Engineer: The target is a DUF2314 domain-containing protein from Candidatus Magasanikbacteria, possibly just one domain of it: MSIPSFQNDHFELNDGEAIHQESPTTFYMPPIEARKNLKAGDLVKLIFRMKEKSSDEISVERMWVIVDRKEGEEYVGKLDNDPVGDVYLKAGDEVRFEPRHVIQIDKK

The starting nanobody, numbered sequentially along the chain like the target, is: QVQLVESGGGLVQAGGSLRLSCAASGFTYAIDVMAWYRQAPGKEREWVAAIYTFDGRTKYADSVKGRFTISRDNAKNTVYLQMNSLKPEDTAVYYCYVYSPRQYWGQGTQVTVSA

Computed backbone of the complex, before any changes:
Amino acid sequence: MSIPSFQNDHFELNDGEAIHQESPTTFYMPPIEARKNLKAGDLVKLIFRMKEKSSDEISVERMWVIVDRKEGEEYVGKLDNDPVGDVYLKAGDEVRFEPRHVIQIDKK
Amino acid sequence: QVQLVESGGGLVQAGGSLRLSCAASGFTYAIDVMAWYRQAPGKEREWVAAIYTFDGRTKYADSVKGRFTISRDNAKNTVYLQMNSLKPEDTAVYYCYVYSPRQYWGQGTQVTVSA
Repeated sequence: MSIPSFQNDHFELNDGEAIHQESPTTFYMPPIEARKNLKAGDLVKLIFRMKEKSSDEISVERMWVIVDRKEGEEYVGKLDNDPVGDVYLKAGDEVRFEPRHVIQIDKK
Repeated sequence: QVQLVESGGGLVQAGGSLRLSCAASGFTYAIDVMAWYRQAPGKEREWVAAIYTFDGRTKYADSVKGRFTISRDNAKNTVYLQMNSLKPEDTAVYYCYVYSPRQYWGQGTQVTVSA
């Protein structure tokens, strides 16, 4: 499994660092240190871009992923809820991501 | 603490209308999607409608499209479901739903549509 992309997958993730760079006062990111130091069981919000099953449209949803582990500089987690859109992803599907994709962290 | 409070359910004759409300409070993180689900006796809970808070985009299940309208009060975390042209098959407990950062469901409000 690799970082999802439309070349190989039915979904991909928006680069939150790139969005922040373009809109720094309106799109906030957790500090890079927090995003690099996630532990198993942490919840993170990612921006999913997903191909719809029955149209050429792209559904965009901000959804939470529960972190399973870190592999090198990447994380593997599981989507923690079903998307609302008519898409292939479902809760429990594995998602590989990097610190640049993380737009929010639930630390309790 | 997180609360989702539904209201507006009741008994109505076929062809009638009801408006459901769901007020969300106590959430730590921004709510990105607010949705309605329903569950009829003996059936699985099914998605009905959703509204995305960022751009106001709405989506509907085919069974309710054209009859139901979801909307949101921009000043509050409150979502509405306007249900028109109600049919007996719309009879169900209707649940408000938010994911932030976990699933949250309201207690549900009963809608009963008589023939």

Analyst: Every structure and outcome here is a computed prediction, with no binding measured.

Engineer: The first trial is Y99D+P101V, in the binder's CDR3. Y99 lies against target W64, D80 and N81 and hydrogen-bonds to D80, while P101 rests on target L43, W64 and D106. What happens?

Analyst: Predicted affinity decreases sharply, and no reliable pose emerges. Trading an aromatic ring for a negative charge near target D80 could be costly, but the valine may share the blame. The starting sequence remains the working design.

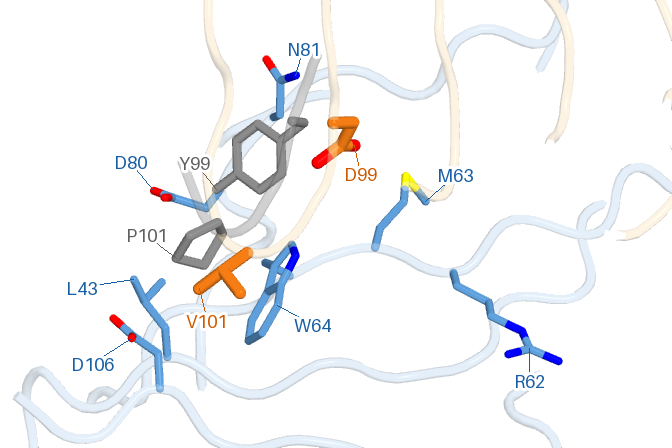
Y99D+P101V laid onto the earlier pose near target W64, D80 and D106, with old side chains gray, new ones orange and target residues blue. Dashes in these pictures mark polar contacts in a single prediction; only those that persist from model to model count as bonds in the text.

Engineer: What about Y29I in CDR1? The tyrosine contacts target W64, Q104 and D106, and hydrogen-bonds to D106 and the I105 backbone.

Analyst: It is predicted to destabilize the complex severely, leaving the binder's placement uncertain. Isoleucine is shorter and has no hydroxyl, so it probably cannot serve this partly polar patch. Y29 stays.

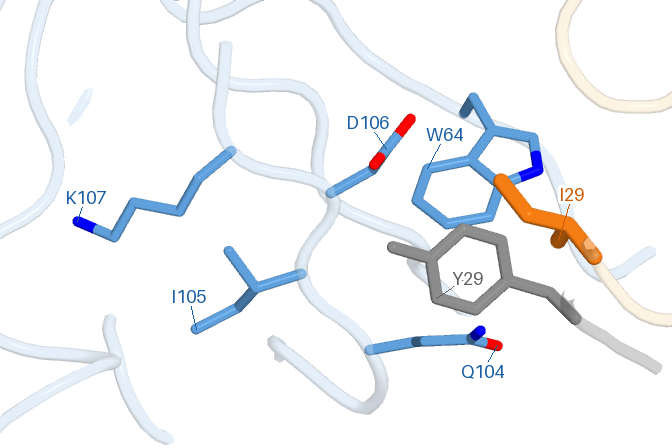
Y29I beside target W64, Q104, I105 and D106.

Engineer: Now P101K alone, replacing the proline that sits on target L43, W64 and D106.

Analyst: This is predicted to boost binding, and it enters the working design. The lysine lies along target W64 and forms a salt bridge with D106. Binder Y99 trades its hydrogen bond to the target's D80 backbone for one to the W64 backbone, and binder Y97 gains contact with target V84, though CDR1 loses some packing. Lysine plausibly suits the spot because its hydrocarbon stem can cover a ring while its charged tip reaches an acid.

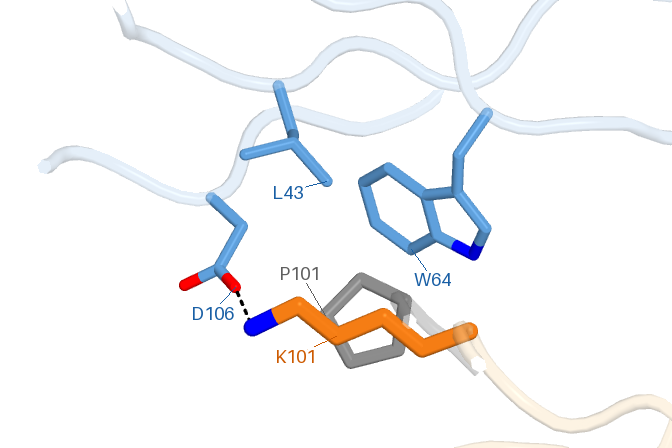
P101K with target L43, W64 and D106.

Engineer: Next is K59D+Y99S. In CDR2, K59 forms salt bridges with target E52 and E57. Y99 now lies against target M63, W64 and N81, with that backbone hydrogen bond.

Analyst: Predicted affinity decreases, so neither edit is kept. The aspartate puts a negative charge near target E52, and the serine only grazes N81. A few contacts form elsewhere, but repulsion, lost aromatic packing or both apparently outweigh them.

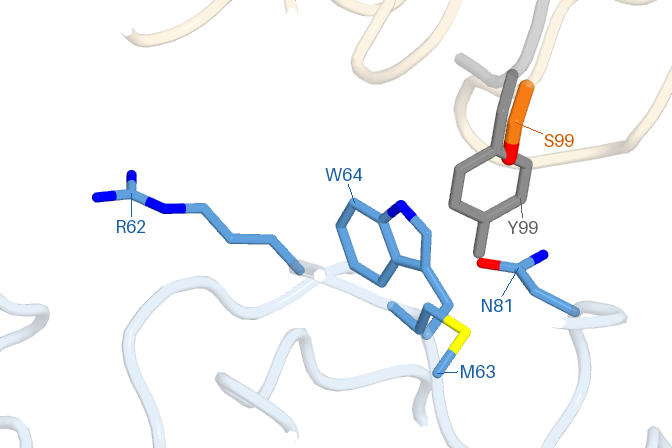
Y99S near target M63, W64 and N81.

Engineer: How does Y97H fare? That CDR3 tyrosine rests on target V84.

Analyst: The edit is predicted to diminish binding greatly and is dropped. Histidine hardly reaches target V84. Its smaller, more polar ring likely makes a poorer cover for an oily side chain, and a new hydrogen bond from the binder's K101 backbone to target N81 does not compensate.

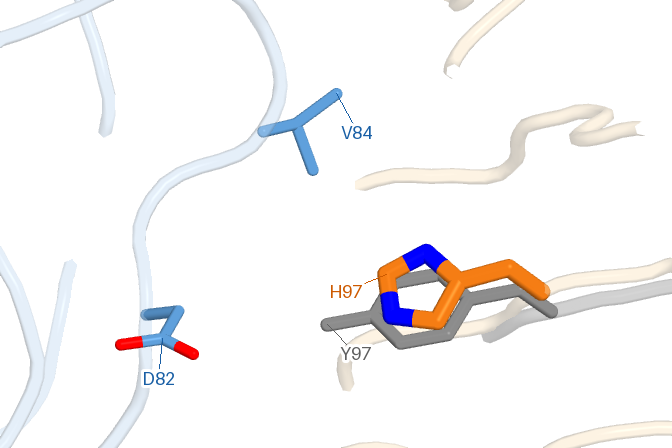
Y97H near target D82 and V84.

Engineer: And Q103K, further along CDR3, where the glutamine leans on target N81?

Analyst: The complex is predicted to be much less stable, with no dependable pose, so Q103 stays. Lysine's charge or length may be unwelcome here, but the contacts don't explain so large an effect.

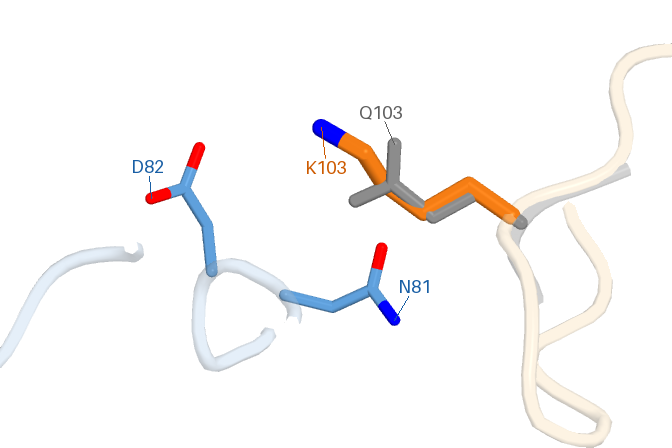
Q103K beside target N81 and D82.

Engineer: Take A30P+Y52N. A30, in CDR1, has no consistent contact with the target. Y52, in CDR2, lies against target E61 and hydrogen-bonds to it.

Analyst: Predicted affinity increases, and both edits join the working design. The proline just brushes target K45 and Q104, while the asparagine hydrogen-bonds to the target's V60 backbone. Binder F54 now meets V60 too, and binder K59 leaves target E52 and E57 for a salt bridge with E61 and a hydrogen bond to S59. The smaller residue at 52 may let CDR2 settle against this strand, and proline may stiffen CDR1, but their shares cannot be separated.

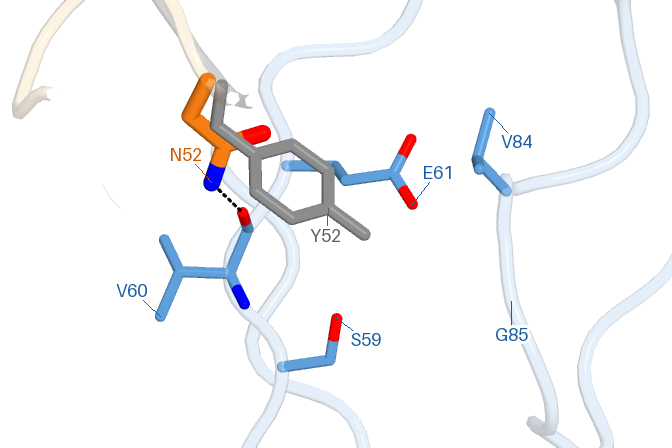
Y52N alongside target S59, V60 and E61.

Engineer: Then comes K59L+K101Q. Binder K59 engages target S59 and E61, and also touches V84 and hydrogen-bonds to its backbone. K101 contacts target W64 and pairs with D106.

Analyst: Together they are predicted to destabilize the complex drastically, and no credible pose remains. Each removes a positive charge facing a target acid, so either could be responsible. The working design keeps both lysines.

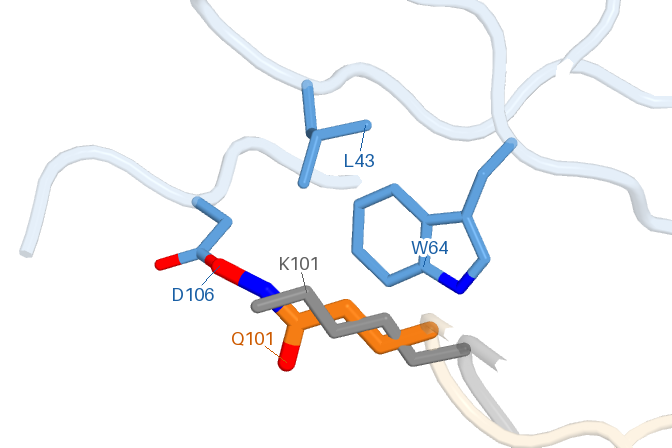
K101Q near target L43, W64 and D106.

Engineer: What does F54I do? This CDR2 phenylalanine spreads across target V60, E61 and R62.

Analyst: Predicted affinity decreases steeply, and F54 stays. Isoleucine holds on to target R62 alone, and binder K59 loses its salt bridge with target E61. Being hydrophobic seems insufficient here: a broad, flat ring probably spans the strand in a way a branched side chain cannot.

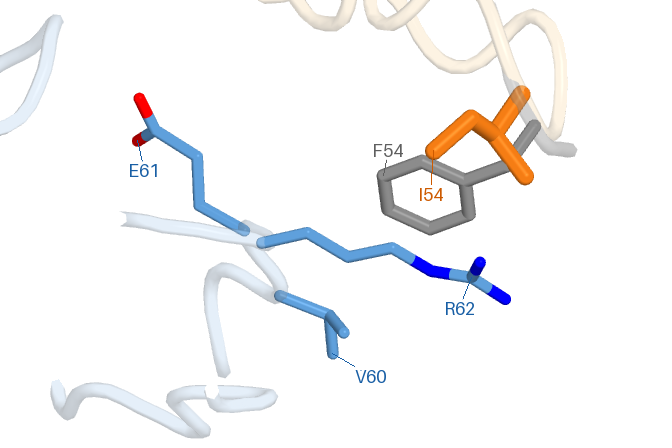
F54I against target V60, E61 and R62.

Engineer: Back in CDR3, Y97V replaces the ring on target V84.

Analyst: A large decrease in affinity is predicted, so it is set aside. Valine makes no lasting contact with the target. Binder Y99 picks up target V84 but loses M63, and binder F54 and K59 also give up some packing. Valine is oily enough, so the likely trouble is its short reach.

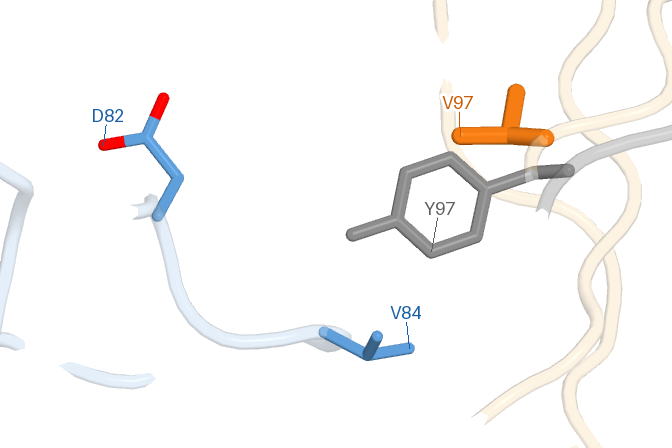
Y97V near target D82 and V84.

Engineer: Consider N52S+K59N, both in CDR2. N52 hydrogen-bonds to the target's V60 backbone, and K59 contacts target S59, E61 and V84.

Analyst: The pair is predicted to diminish binding severely, with no trustworthy placement, and is not carried forward. Both replacements can form hydrogen bonds, but both are shorter, and position 59 loses its charge. Lost reach or lost charge could account for it, without singling out either edit.

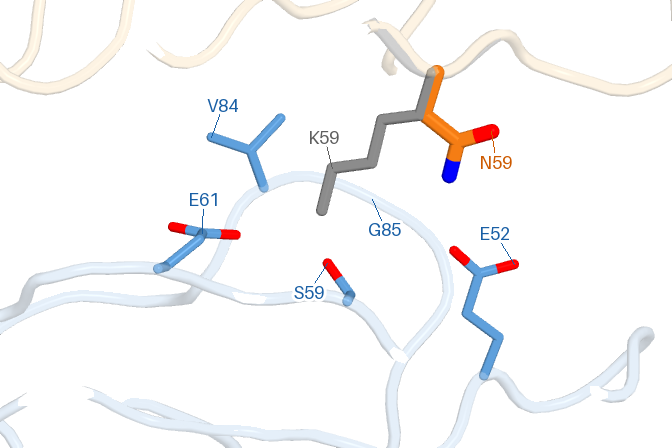
K59N laid onto the earlier pose near target S59, E61 and V84.

Engineer: How about D32A? This CDR1 aspartate makes a salt bridge with target K45.

Analyst: Predicted affinity decreases dramatically, and the binder finds no convincing pose. Alanine offers nothing to the lysine's charge, which suggests that this salt bridge is an important anchor. D32 remains.

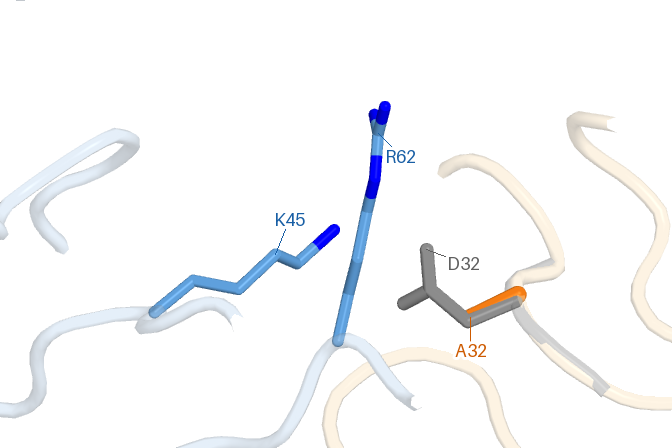
D32A laid onto the earlier pose near target K45 and R62.

Engineer: Next, Q103S changes the CDR3 glutamine lying against target N81.

Analyst: Predicted affinity is essentially unchanged, and the working design keeps Q103. Serine makes only glancing contact with target N81, and binder K101 loses its packing against target D106. The glutamine's contact thus seems dispensable, which implies that the earlier problem at 103 came from something lysine introduced.

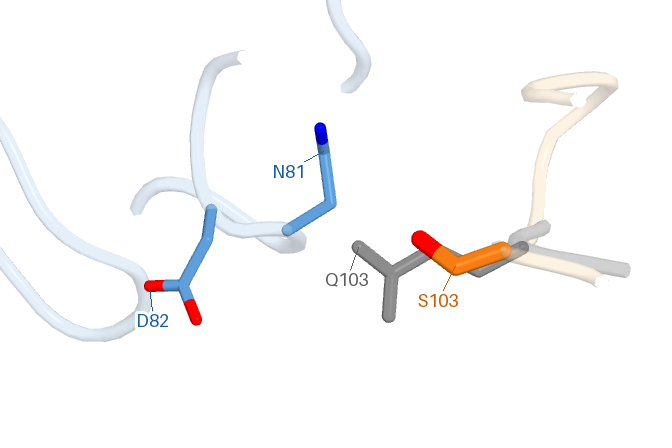
Q103S beside target N81 and D82.

Engineer: Now P30Q+A35R, in CDR1. P30 skims target K45 and Q104, and A35 only just meets target V84.

Analyst: They are predicted to destabilize the complex substantially, and both are dropped. The glutamine brushes target K45, the arginine hydrogen-bonds to the target's D82 backbone, and the pose shifts. Binder framework residue W47 comes off target V84 and G85, and binder N52 loses its bond to target V60. Arginine's bulk may crowd the V84 loop, though the glutamine's part is not isolated.

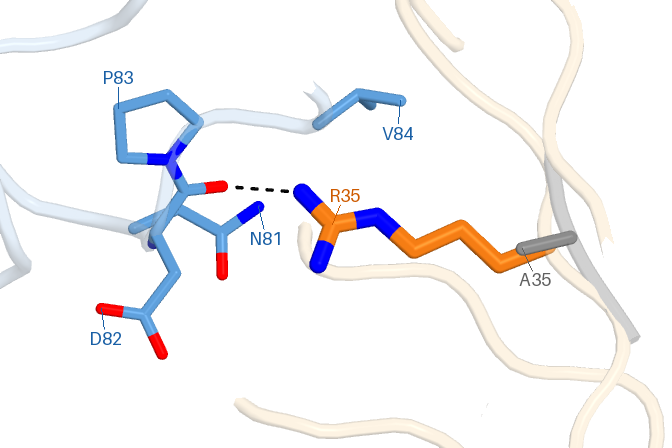
A35R near target D82, P83 and V84, with the old binder laid onto the new pose.

Engineer: What of D32Y, again replacing the binder's salt-bridge partner for target K45?

Analyst: It is predicted to diminish binding heavily, without a well-defined pose, so D32 stays. A large side chain with a hydroxyl does no more to preserve the complex than alanine does. The missing negative charge is the simplest explanation for both.

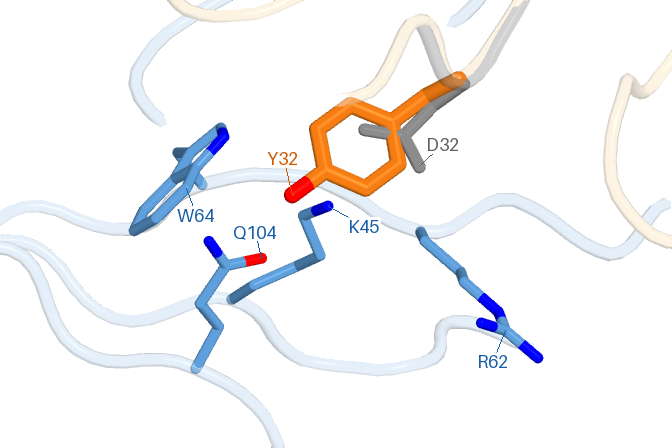
D32Y laid onto the earlier pose near target K45, R62 and W64.

Engineer: In CDR3, take Y97A+K101F. Y97 covers target V84, while K101 lies on target W64 and pairs with D106.

Analyst: Predicted affinity decreases by a wide margin, and the pose is unresolved. Alanine is probably too short for target V84, and phenylalanine cannot form a salt bridge with D106. Other replacements of Y97 are costly alone, so this says little about phenylalanine itself. Neither edit is kept.

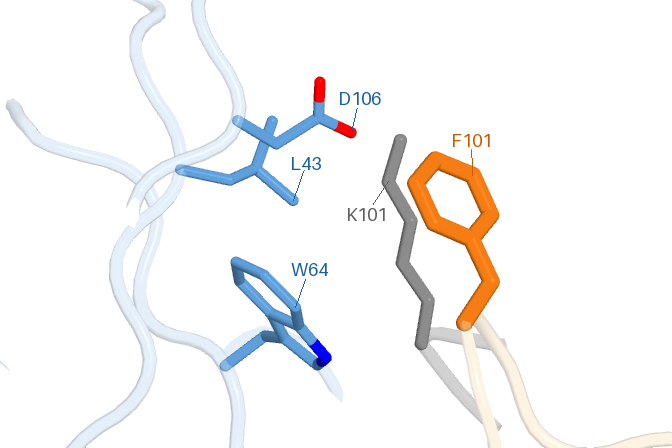
K101F laid onto the earlier pose near target L43, W64 and D106.

Engineer: And P30E, where the CDR1 proline has only faint contact with target K45 and Q104?

Analyst: That is predicted to stabilize the complex, and the working design takes it. The glutamate forms a salt bridge with target K45, which binder D32 also engages. The gain probably comes from turning a nearly idle position into another acidic partner for that lysine, without sacrificing other contacts.

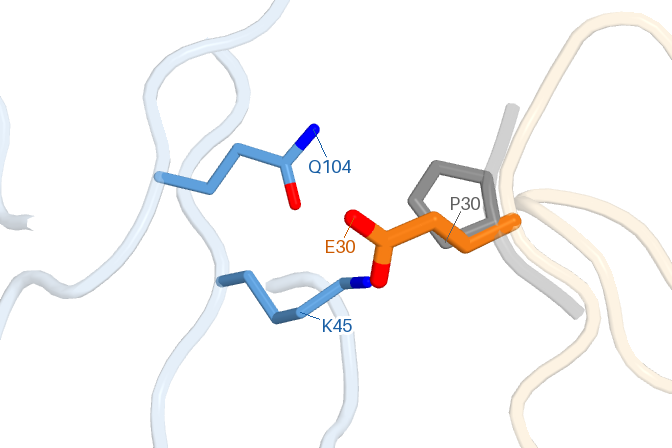
P30E with target K45 and Q104.

Engineer: What happens with Y97R, in place of the CDR3 tyrosine on target V84?

Analyst: Binding is predicted to diminish greatly, so Y97 stays. Arginine forms a salt bridge with target D82, but it gives up the packing on V84, and binder K59 loses its packing there too. As with histidine and valine, poorer coverage of V84 is the likely cost, and a new charge pair does not repay it.

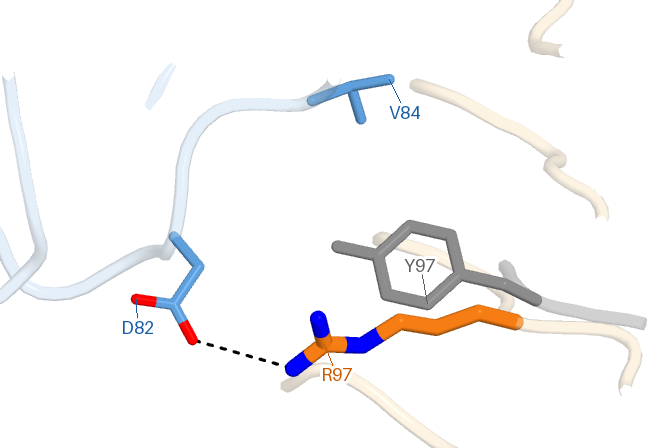
Y97R near target D82 and V84.

Engineer: Which design is best overall?

Analyst: The one carrying A30E+Y52N+P101K relative to the start, with position 30 arriving by way of proline. Its predicted affinity is far higher than the starting nanobody's, and its interface is modelled with confidence. Its sequence is: QVQLVESGGGLVQAGGSLRLSCAASGFTYEIDVMAWYRQAPGKEREWVAAINTFDGRTKYADSVKGRFTISRDNAKNTVYLQMNSLKPEDTAVYYCYVYSKRQYWGQGTQVTVSA

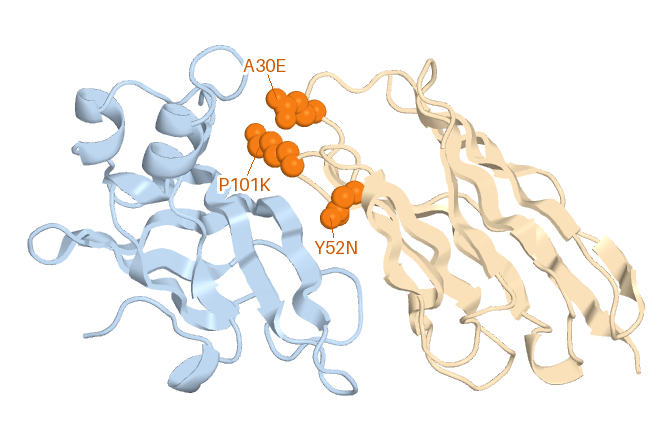
The whole final complex, with the target pale blue, the binder pale orange and the side chains that differ from the start as orange spheres.

Engineer: So what does this target want from a binder?

Analyst: The predictions favor matched charges around well-covered hydrophobic spots. Target K45 takes acids at binder positions 30 and 32, and target D106 takes a lysine at 101, which also lies on L43 and W64, along with a hydrogen-bonding tyrosine at 29. Target V84 is best covered by tyrosine at binder 97, with V33, W47 and A50 around it. The target strand from S59 to R62 suits a flat aromatic ring at binder 54 and, on the evidence of paired edits only, asparagine at 52 and lysine at 59. Binder Y99 on target M63, W64 and N81 also looks worth keeping, with the same caveat.

The predictions argue against removing the acid at binder 32, putting isoleucine at 29 or 54, or trading the tyrosine at 97 for something smaller or charged. Position 103 tolerates serine but not lysine, and bulk at 35 is suspect. Above all, they favor adding a salt bridge where existing packing largely survives, and avoiding one that leaves target V84 poorly covered.